User: The target is an addiction module antidote protein of the HigA family, from Idiomarinaceae.

Target sequence: MEERLVSKLVMAHPGELFRRRYLERHNISVQDAATKLNIHRENLMHFLNGNAPVSKELASKLETLTHVSANFWISWQNDYDRQQTEKTRQQNVDA

Starting minibinder: MKKLILKLIELLFEYDENKSEEIKKKIKKVIEELYEALKEVREAAKGLPSGKPAEEAYRNYKQFTSDLDIDDEDDRSDFMQFLAMLLNQ

Here is the predicted structure of the unmutated complex.
């Protein structure tokens, strides 16, 4: 039952989650976020666009800013990666 | 607590299919029930090896629900994923 319910979920990349819930909802610019996280704006842009993963370092910075634990961000990334790998594997089998 | 998490996921799926105020009220009620359950686990785990994970789960849930918009499709989807992660620790 648990796995069946979870299999219906389509996950956002953790960068998209952060962008929607923590930046856009509060009208925080990418540059302001980069300053608050103490990372280069270009690196943040890659994350927000779903093109860079949550590292241990980024997870720690996200925790400081959002008060959501670093372990949460890492787990979200891991689950997202698992879902993406399954989609690629299924596509190759069907092809 | 797992029973509450599963019920909440099920209600969120049900709300996707039928946007009724009755289902939305049930969602809000179970959100509060799960909040209290997490608070109780946090208190019971104080001073134990499970204390830090319990505190973390409580804090993450509180932050995630503080500005949750149940009518936002993306918020519902993200919340269900959060709940699935709670089930797996």
């Amino acid at each position: 039952m648990e796995e069946r319910l979870v299999s219906k979920l389509v996950m956002a990349h953790p960068g998209e989650l952060f962008r929607r819930r923590y930046l856009e909802r509060h009208n925080i610019s990418v540059q302001d976020a980069a300053t608050k996280l103490n990372i280069h704006r270009e690196n943040l842009m890659h994350f927000l666009n779903g093109n860079a993963p949550v590292s241990k370092e980024l997870a720690s910075k996200l925790e400081t800013l959002t008060h959501v634990s670093a372990n949460f961000w890492i787990s979200w990334q891991n689950d997202y990666d698992r879902q993406q790998t399954e989609k690629t594997r299924q596509q190759n089998v069907d092809a | 607590m797992k029973k509450l998490i599963l019920k909440l996921i099920e209600l969120l799926f049900e709300y996707d299919e039928n946007k009724s105020e009755e289902i939305k009220k049930k969602i809000k009620k179970v959100i509060e029930e799960l909040y209290e359950a997490l608070k109780e686990v946090r208190e019971a785990a104080k001073g134990l090896p499970s204390g830090k994970p319990a505190e973390e789960a409580y804090r993450n849930y509180k932050q995630f629900t503080s500005d949750l918009d149940i009518d936002d499709e993306d918020d519902r989807s993200d919340f269900m994923q959060f709940l699935a992660m709670l089930l797996n620790q």

None of these binders has been made or tested, so all structures and binding effects are predictions.

What happens with arginine in place of the binder's Ser77 and asparagine in place of its Met85?

Reply: This variant is computed to be neutral, so neither edit is kept. Arg77 trades serine's hydrogen bond to the target's Val10 backbone for a salt bridge with target Glu16, but approaches the like-charged Arg20. Polar Asn85 only grazes target Phe72, Ser75 and Trp76, against which methionine rested. Gains and losses may cancel.

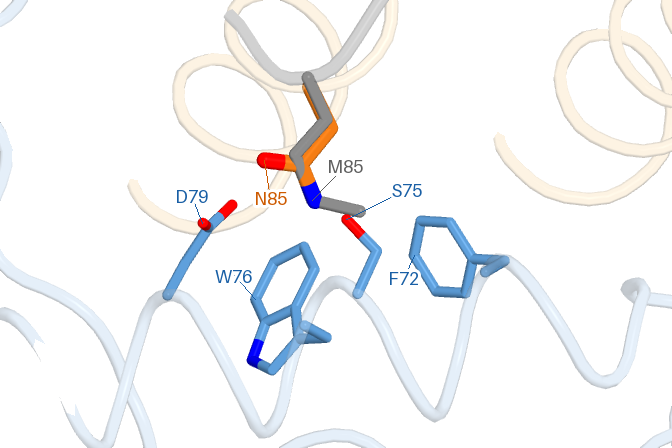
Asparagine (orange) replaces Met85 (gray) near target Phe72, Ser75, Trp76 and Asp79 (blue). The close-ups each come from a single predicted structure, whose polar contacts are dashed; only those that persist from model to model count as bonds in the text.

User: How about asparagine in place of Arg59, aspartate in place of Phe64, and phenylalanine in place of both Asp75 and Ala84?

Reply: That is computed to be strongly unfavorable, and the binder cannot be placed reliably. In the parent sequence, Arg59 and Asp75 form salt bridges with target Glu63 and Arg25, while Phe64 lies against target Leu17 and Phe72. The edits remove those charges and that ring together, so none can be singled out.

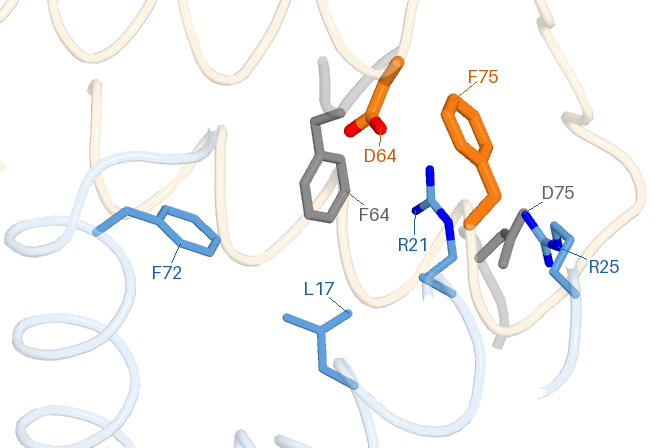
Aspartate for Phe64 and phenylalanine for Asp75, overlaid on the parent's pose, near target Leu17, Arg21, Arg25 and Phe72.

User: And histidine in place of Glu56, glutamate in place of Asp74, alanine in place of Asp78 and tyrosine in place of Met85?

Reply: These too are computed to be strongly unfavorable. Glu74 preserves a salt bridge to target Arg20, but Ala78 loses its own, and His56 drops the hydrogen bond to target Asn71. Tyr85 touches target Asn71 instead of Trp76, perhaps because its ring is too bulky for methionine's place.

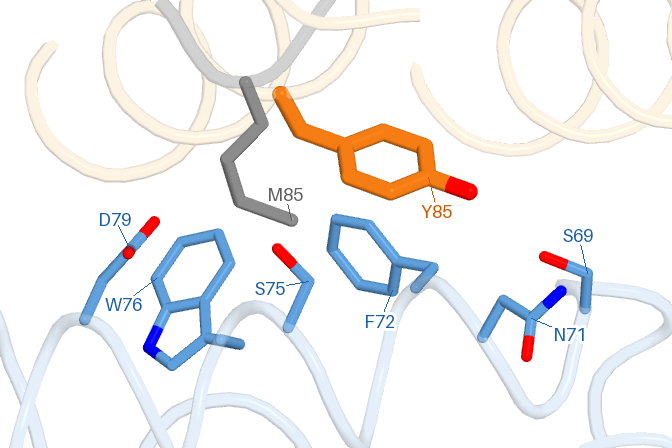
Tyrosine replaces Met85 near target Asn71, Phe72, Ser75 and Trp76.

User: What about valine in place of both Gln63 and Met85?

Reply: The pair is computed to be favorable, and this variant becomes the parent sequence. Compact, nonpolar Val85 retains methionine's contacts with target Phe72, Ser75 and Trp76, while Val63 meets target His67 and Val68 more lightly than glutamine did. Binder Phe64 leaves target Leu17 and Phe72, but binder Asn60 reaches Phe72, and Gln81 gains a hydrogen bond to the target's Ala12 backbone. The smaller side chains may let the helices settle differently.

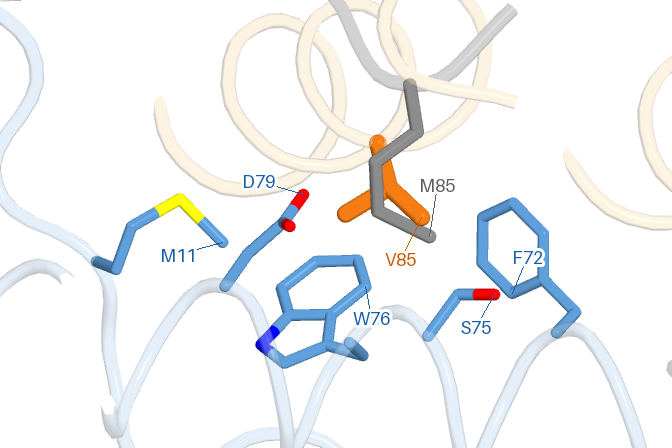
Valine replaces Met85 near target Phe72, Ser75 and Trp76.

User: What follows from valine in place of Ile9 and lysine in place of Met80?

Reply: The computed effect is neutral, and the parent sequence stays. Val9 still touches target Leu5, and Lys80 still touches target Leu9, presumably using its hydrocarbon stem much as methionine would.

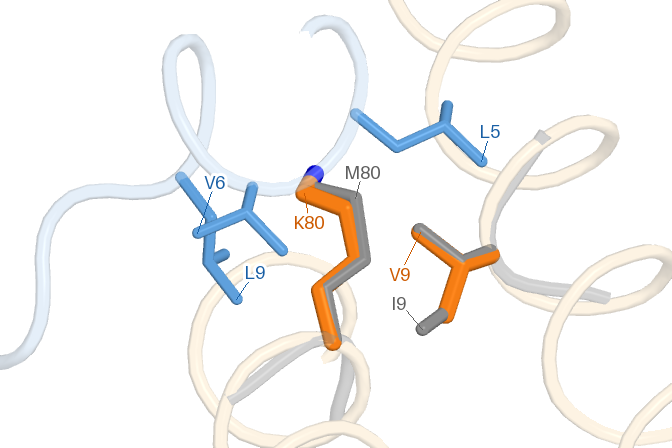
Valine for Ile9 and lysine for Met80, near target Leu5, Val6 and Leu9.

User: Take asparagine in place of Leu6, tryptophan in place of Asp78, leucine in place of Phe82 and lysine in place of Asn88.

Reply: Together they are computed to be unfavorable. Trp78 lies against target Leu17, Arg20 and Arg21 but cannot form aspartate's salt bridge. Leu82 keeps target Phe72 and loses Trp76, and Asn6 lets go of target Glu2. Lys88 gives up a hydrogen bond to target Asp79 and brings positive charge near Arg82. Any of these could contribute.

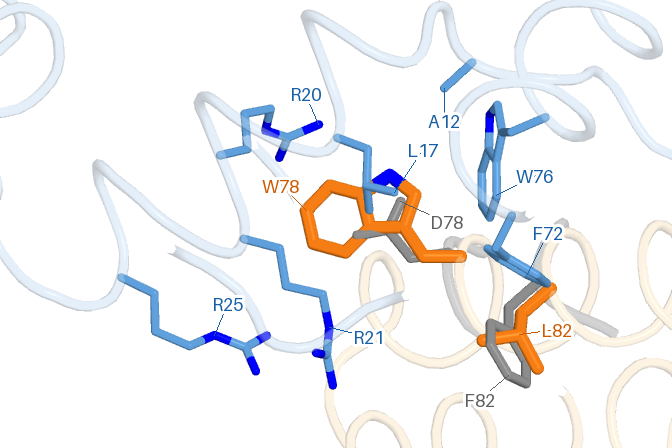
Tryptophan for Asp78 and leucine for Phe82, near target Leu17, Arg20, Arg21, Phe72 and Trp76.

User: What of tyrosine in place of Phe64 and leucine in place of Met80?

Reply: Although conservative, these edits are computed to be unfavorable. Tyr64 keeps the contact and backbone hydrogen bond with target Arg21, and Leu80 stays against target Leu9. The cost may be indirect, since binder Asp67 exchanges its salt bridge to Arg21 for a backbone hydrogen bond, and binder Asp78 loses touch with that arginine.

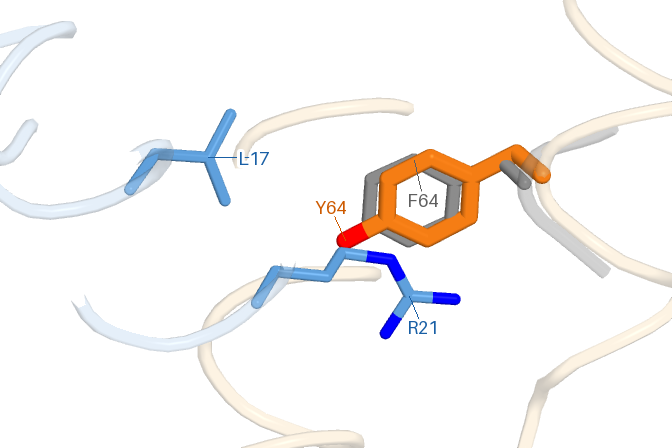
Tyrosine replaces Phe64 near target Leu17 and Arg21.

User: And threonine in place of Asp75, with leucine in place of Ala84?

Reply: This combination is computed to be neutral and is not adopted. Thr75 forfeits salt bridges to target Arg21 and Arg25. Leu84 fills out against target Val6, Leu9 and Met11, a nonpolar patch where alanine made little contact, which may compensate.

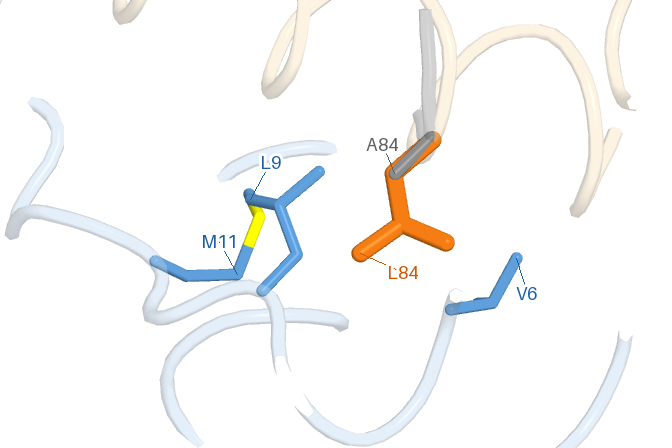
Leucine replaces Ala84 near target Val6, Leu9 and Met11.

User: How does glutamine in place of Asp67 fare with valine in place of Gln81?

Reply: The variant is computed to be unfavorable. Uncharged Gln67 has backbone hydrogen bonds to target Arg21 and Arg25 where aspartate had salt bridges. Val81 still meets target Met11 and Trp76, but lacks an amide to bond with the Ala12 backbone. Either polar loss could matter.

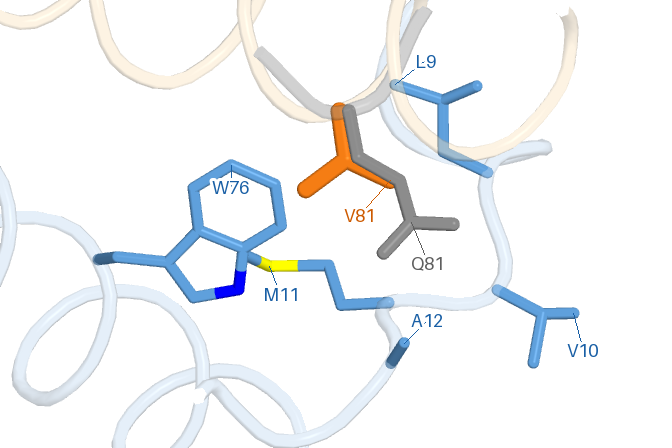
Valine replaces Gln81 near target Met11, Ala12 and Trp76.

User: Consider arginine in place of Lys2, aspartate in place of Glu43, glutamine in place of Asp74 and lysine in place of Met80.

Reply: This set is computed to be favorable, and all four edits enter the parent sequence. Arg2 forms a salt bridge with target Glu2, where lysine had no lasting contact. Gln74 and Lys80 maintain contact with target Arg20 and Leu9 respectively, and Asp43 stays off the interface. Binder Val63 also settles against target His67 and Val68. The new bridge is a plausible contributor, though its effect is not isolated.

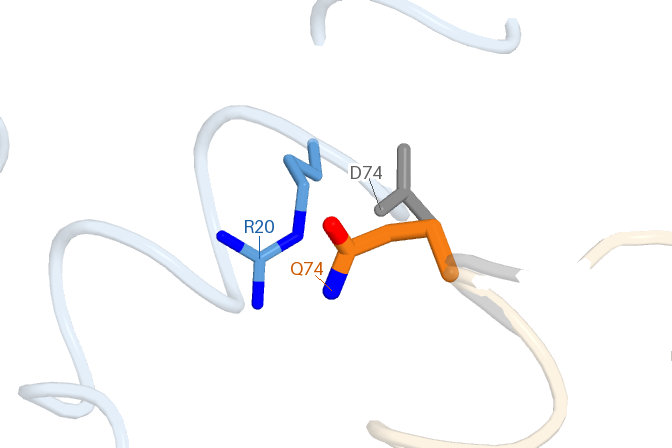
Glutamine replaces Asp74 beside target Arg20.

User: What about tryptophan in place of Phe13 and proline in place of Glu56?

Reply: They are computed to be unfavorable. Trp13 covers the same target Leu5, Lys8 and Leu9 as phenylalanine. Pro56 loses the hydrogen bond to target Asn71 and most contact with Ser69. Lacking a backbone amide hydrogen, proline may also disturb the binder's third helix.

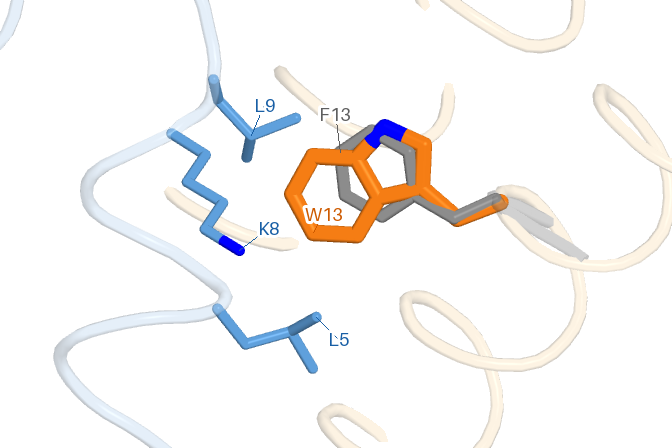
Tryptophan replaces Phe13 near target Leu5, Lys8 and Leu9.

User: Suppose we have valine in place of Ile9, leucine in place of Phe13, isoleucine in place of Asn60 and phenylalanine in place of Leu87?

Reply: The computed result is strongly unfavorable. Ile60 still touches target Val68 and Phe72, but cannot make asparagine's hydrogen bonds to Ser69 and its backbone. Val9 shifts from target Leu5 to Leu9, Leu13 only brushes both, and Phe87 reaches target Glu3 and Val6. Binder Arg2 and Arg59 lose their salt bridges, and Glu56 its hydrogen bond, suggesting that Asn60 may help position the binder.

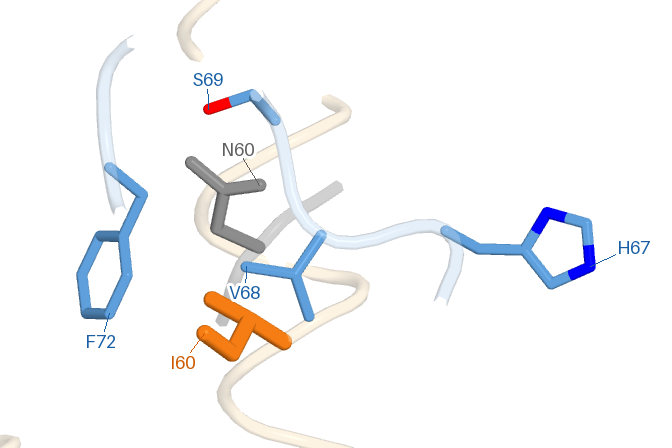
Isoleucine replaces Asn60 near target Val68, Ser69 and Phe72.

User: And methionine in place of Arg59, leucine in place of Phe82, tyrosine in place of Val85 and serine in place of Asn88?

Reply: This variant is also computed to be strongly unfavorable. Met59 loses the salt bridge to target Glu63 and the hydrogen bond to the His67 backbone. Leu82 and Tyr85 both give up target Trp76, as they did in earlier variants, and Ser88 no longer bonds to target Asp79. The damage may well be shared.

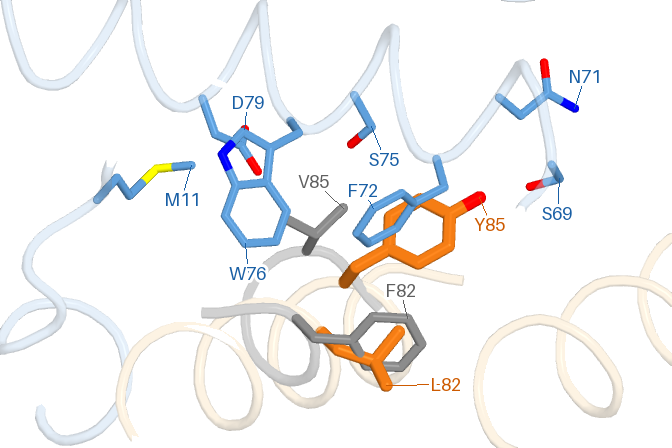
Tyrosine for Val85 and leucine for Phe82, near target Asn71, Phe72, Ser75 and Trp76.

User: What happens with tyrosine in place of Asp75 and lysine in place of Asn88?

Reply: The effect is computed to be neutral, leaving the parent sequence unchanged. Tyr75 leans on target Arg21 but gives up the salt bridges to it and Arg25. Lys88 turns a hydrogen bond with target Asp79 into a salt bridge, possibly offset by repulsion from nearby Arg82. Binder position 75 seems able to do without its charge.

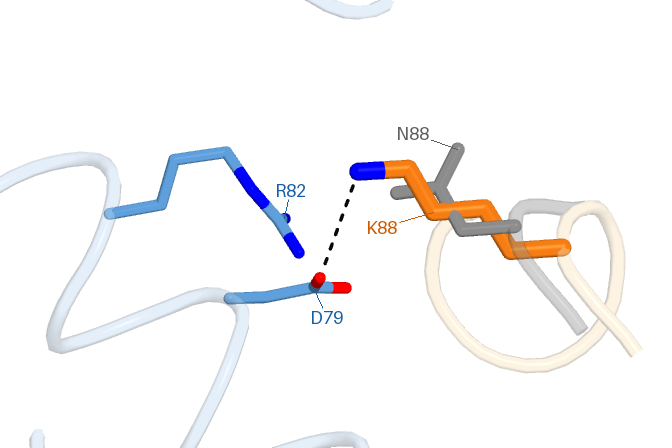
Lysine replaces Asn88 near target Asp79 and Arg82.

User: How about aspartate in place of Glu10, isoleucine in place of Glu56, histidine in place of Phe64 and glutamate in place of Asp78?

Reply: These are computed to be neutral overall and are not kept. Glu78 preserves the negative charge and bridges target Arg21 as well as Arg20, while Asp10 makes closer contact with target Leu5. In exchange, Ile56 loses the hydrogen bond to target Asn71, and His64 retains only the backbone hydrogen bond with target Arg21.

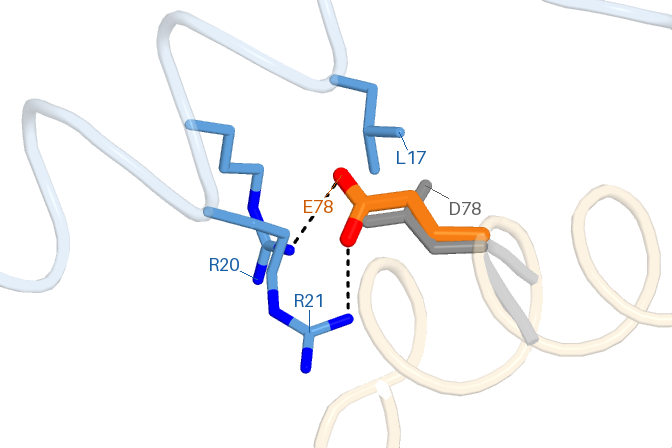
Glutamate replaces Asp78 near target Leu17, Arg20 and Arg21.

User: And glutamine in place of Phe13, with aspartate in place of Glu56?

Reply: Again the computed outcome is neutral, so the parent sequence stands. Gln13 keeps target Leu5 but loses Lys8 and Leu9, and the shorter Asp56 touches target Ser69 without bonding to Asn71. Binder Arg2 gains a salt bridge to target Glu3, which may make up for these losses.

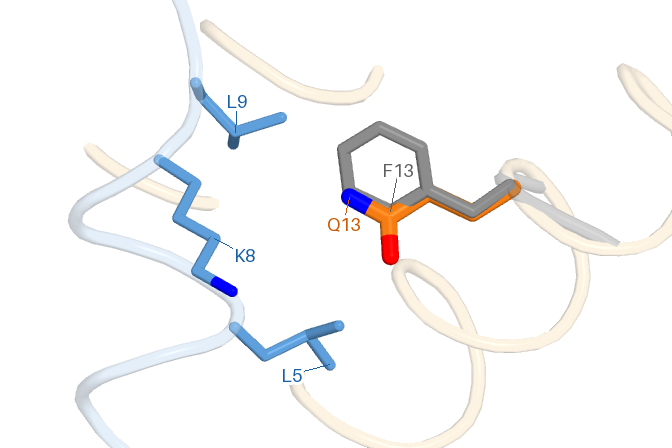
Glutamine replaces Phe13 near target Leu5, Lys8 and Leu9.

User: What of serine in place of Arg59 and tryptophan in place of Gln81?

Reply: That pair is computed to be strongly unfavorable. Short, uncharged Ser59 loses both target Glu63 and His67. Trp81 spreads onto target Arg20 and keeps a hydrogen bond to the Val10 backbone, but loses the one to Ala12. Every variant lacking Arg59 fares very poorly, which points to its loss, although other edits always accompany it.

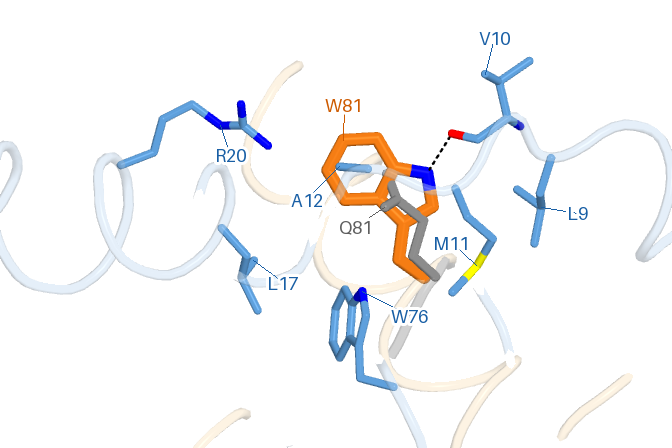
Tryptophan replaces Gln81 near target Val10, Met11, Ala12, Arg20 and Trp76.

User: What about glutamine in place of Phe13, aspartate in place of both Glu32 and Glu56, and methionine in place of Lys80?

Reply: The variant is computed to be neutral and is not adopted. Gln13 swaps the ring's contacts for a hydrogen bond to the target's Leu5 backbone, and Asp56 again misses target Asn71. Asp32 is off the interface, and Met80 meets target Leu9 as lysine does, so Lys80 probably does not explain the earlier gain.

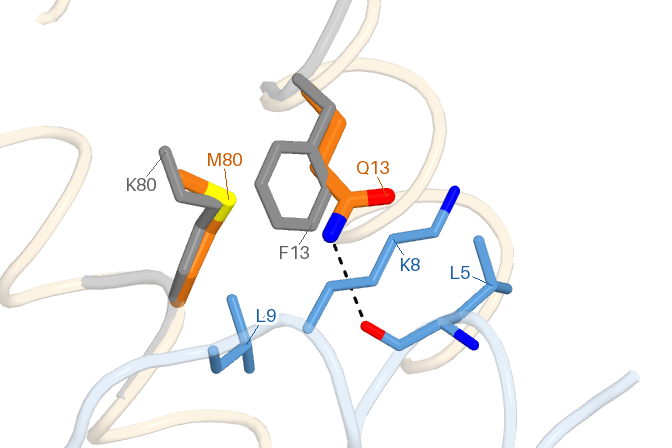
Glutamine for Phe13 and methionine for Lys80, near target Leu5, Lys8 and Leu9.

User: Which design is best overall, and what does this target want from a binder?

Reply: The best is the current parent sequence, carrying Arg2, Asp43, Val63, Gln74, Lys80 and Val85. It is computed to be far more favorable than the start, with a confidently predicted interface.

Final minibinder: MRKLILKLIELLFEYDENKSEEIKKKIKKVIEELYEALKEVRDAAKGLPSGKPAEEAYRNYKVFTSDLDIDDEQDRSDFKQFLAVLLNQ

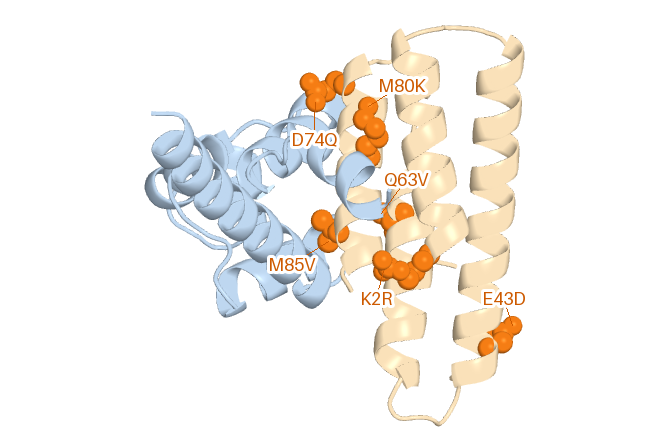
The whole final complex, with the target pale blue, the binder pale orange and side chains that differ from the start as orange spheres.

Because the edits come in groups, each preference is an inference. On the binder's third helix, the predictions favor a long, positive Arg59 reaching target Glu63, and the Asn60 amide hydrogen bonding to target Ser69. Facing target Arg20, Arg21 and Arg25, they favor aspartate at binder position 67 and either acidic residue at 78.

On the fourth helix, they favor aromatic Phe82 and compact Val85 against target Phe72 and Trp76, with Gln81 bonding to the target backbone at Val10 and Ala12. Binder Val63 beside target His67 and Val68, and Arg2 beside target Glu2, accompany the gains. Binder positions 13, 56, 74, 75 and 80 each accept some substitutions.

The predictions argue against removing Arg59, the charge at 78 or the amides at 60 and 81, and against proline at 56, leucine at 82 or bulky tyrosine at 85.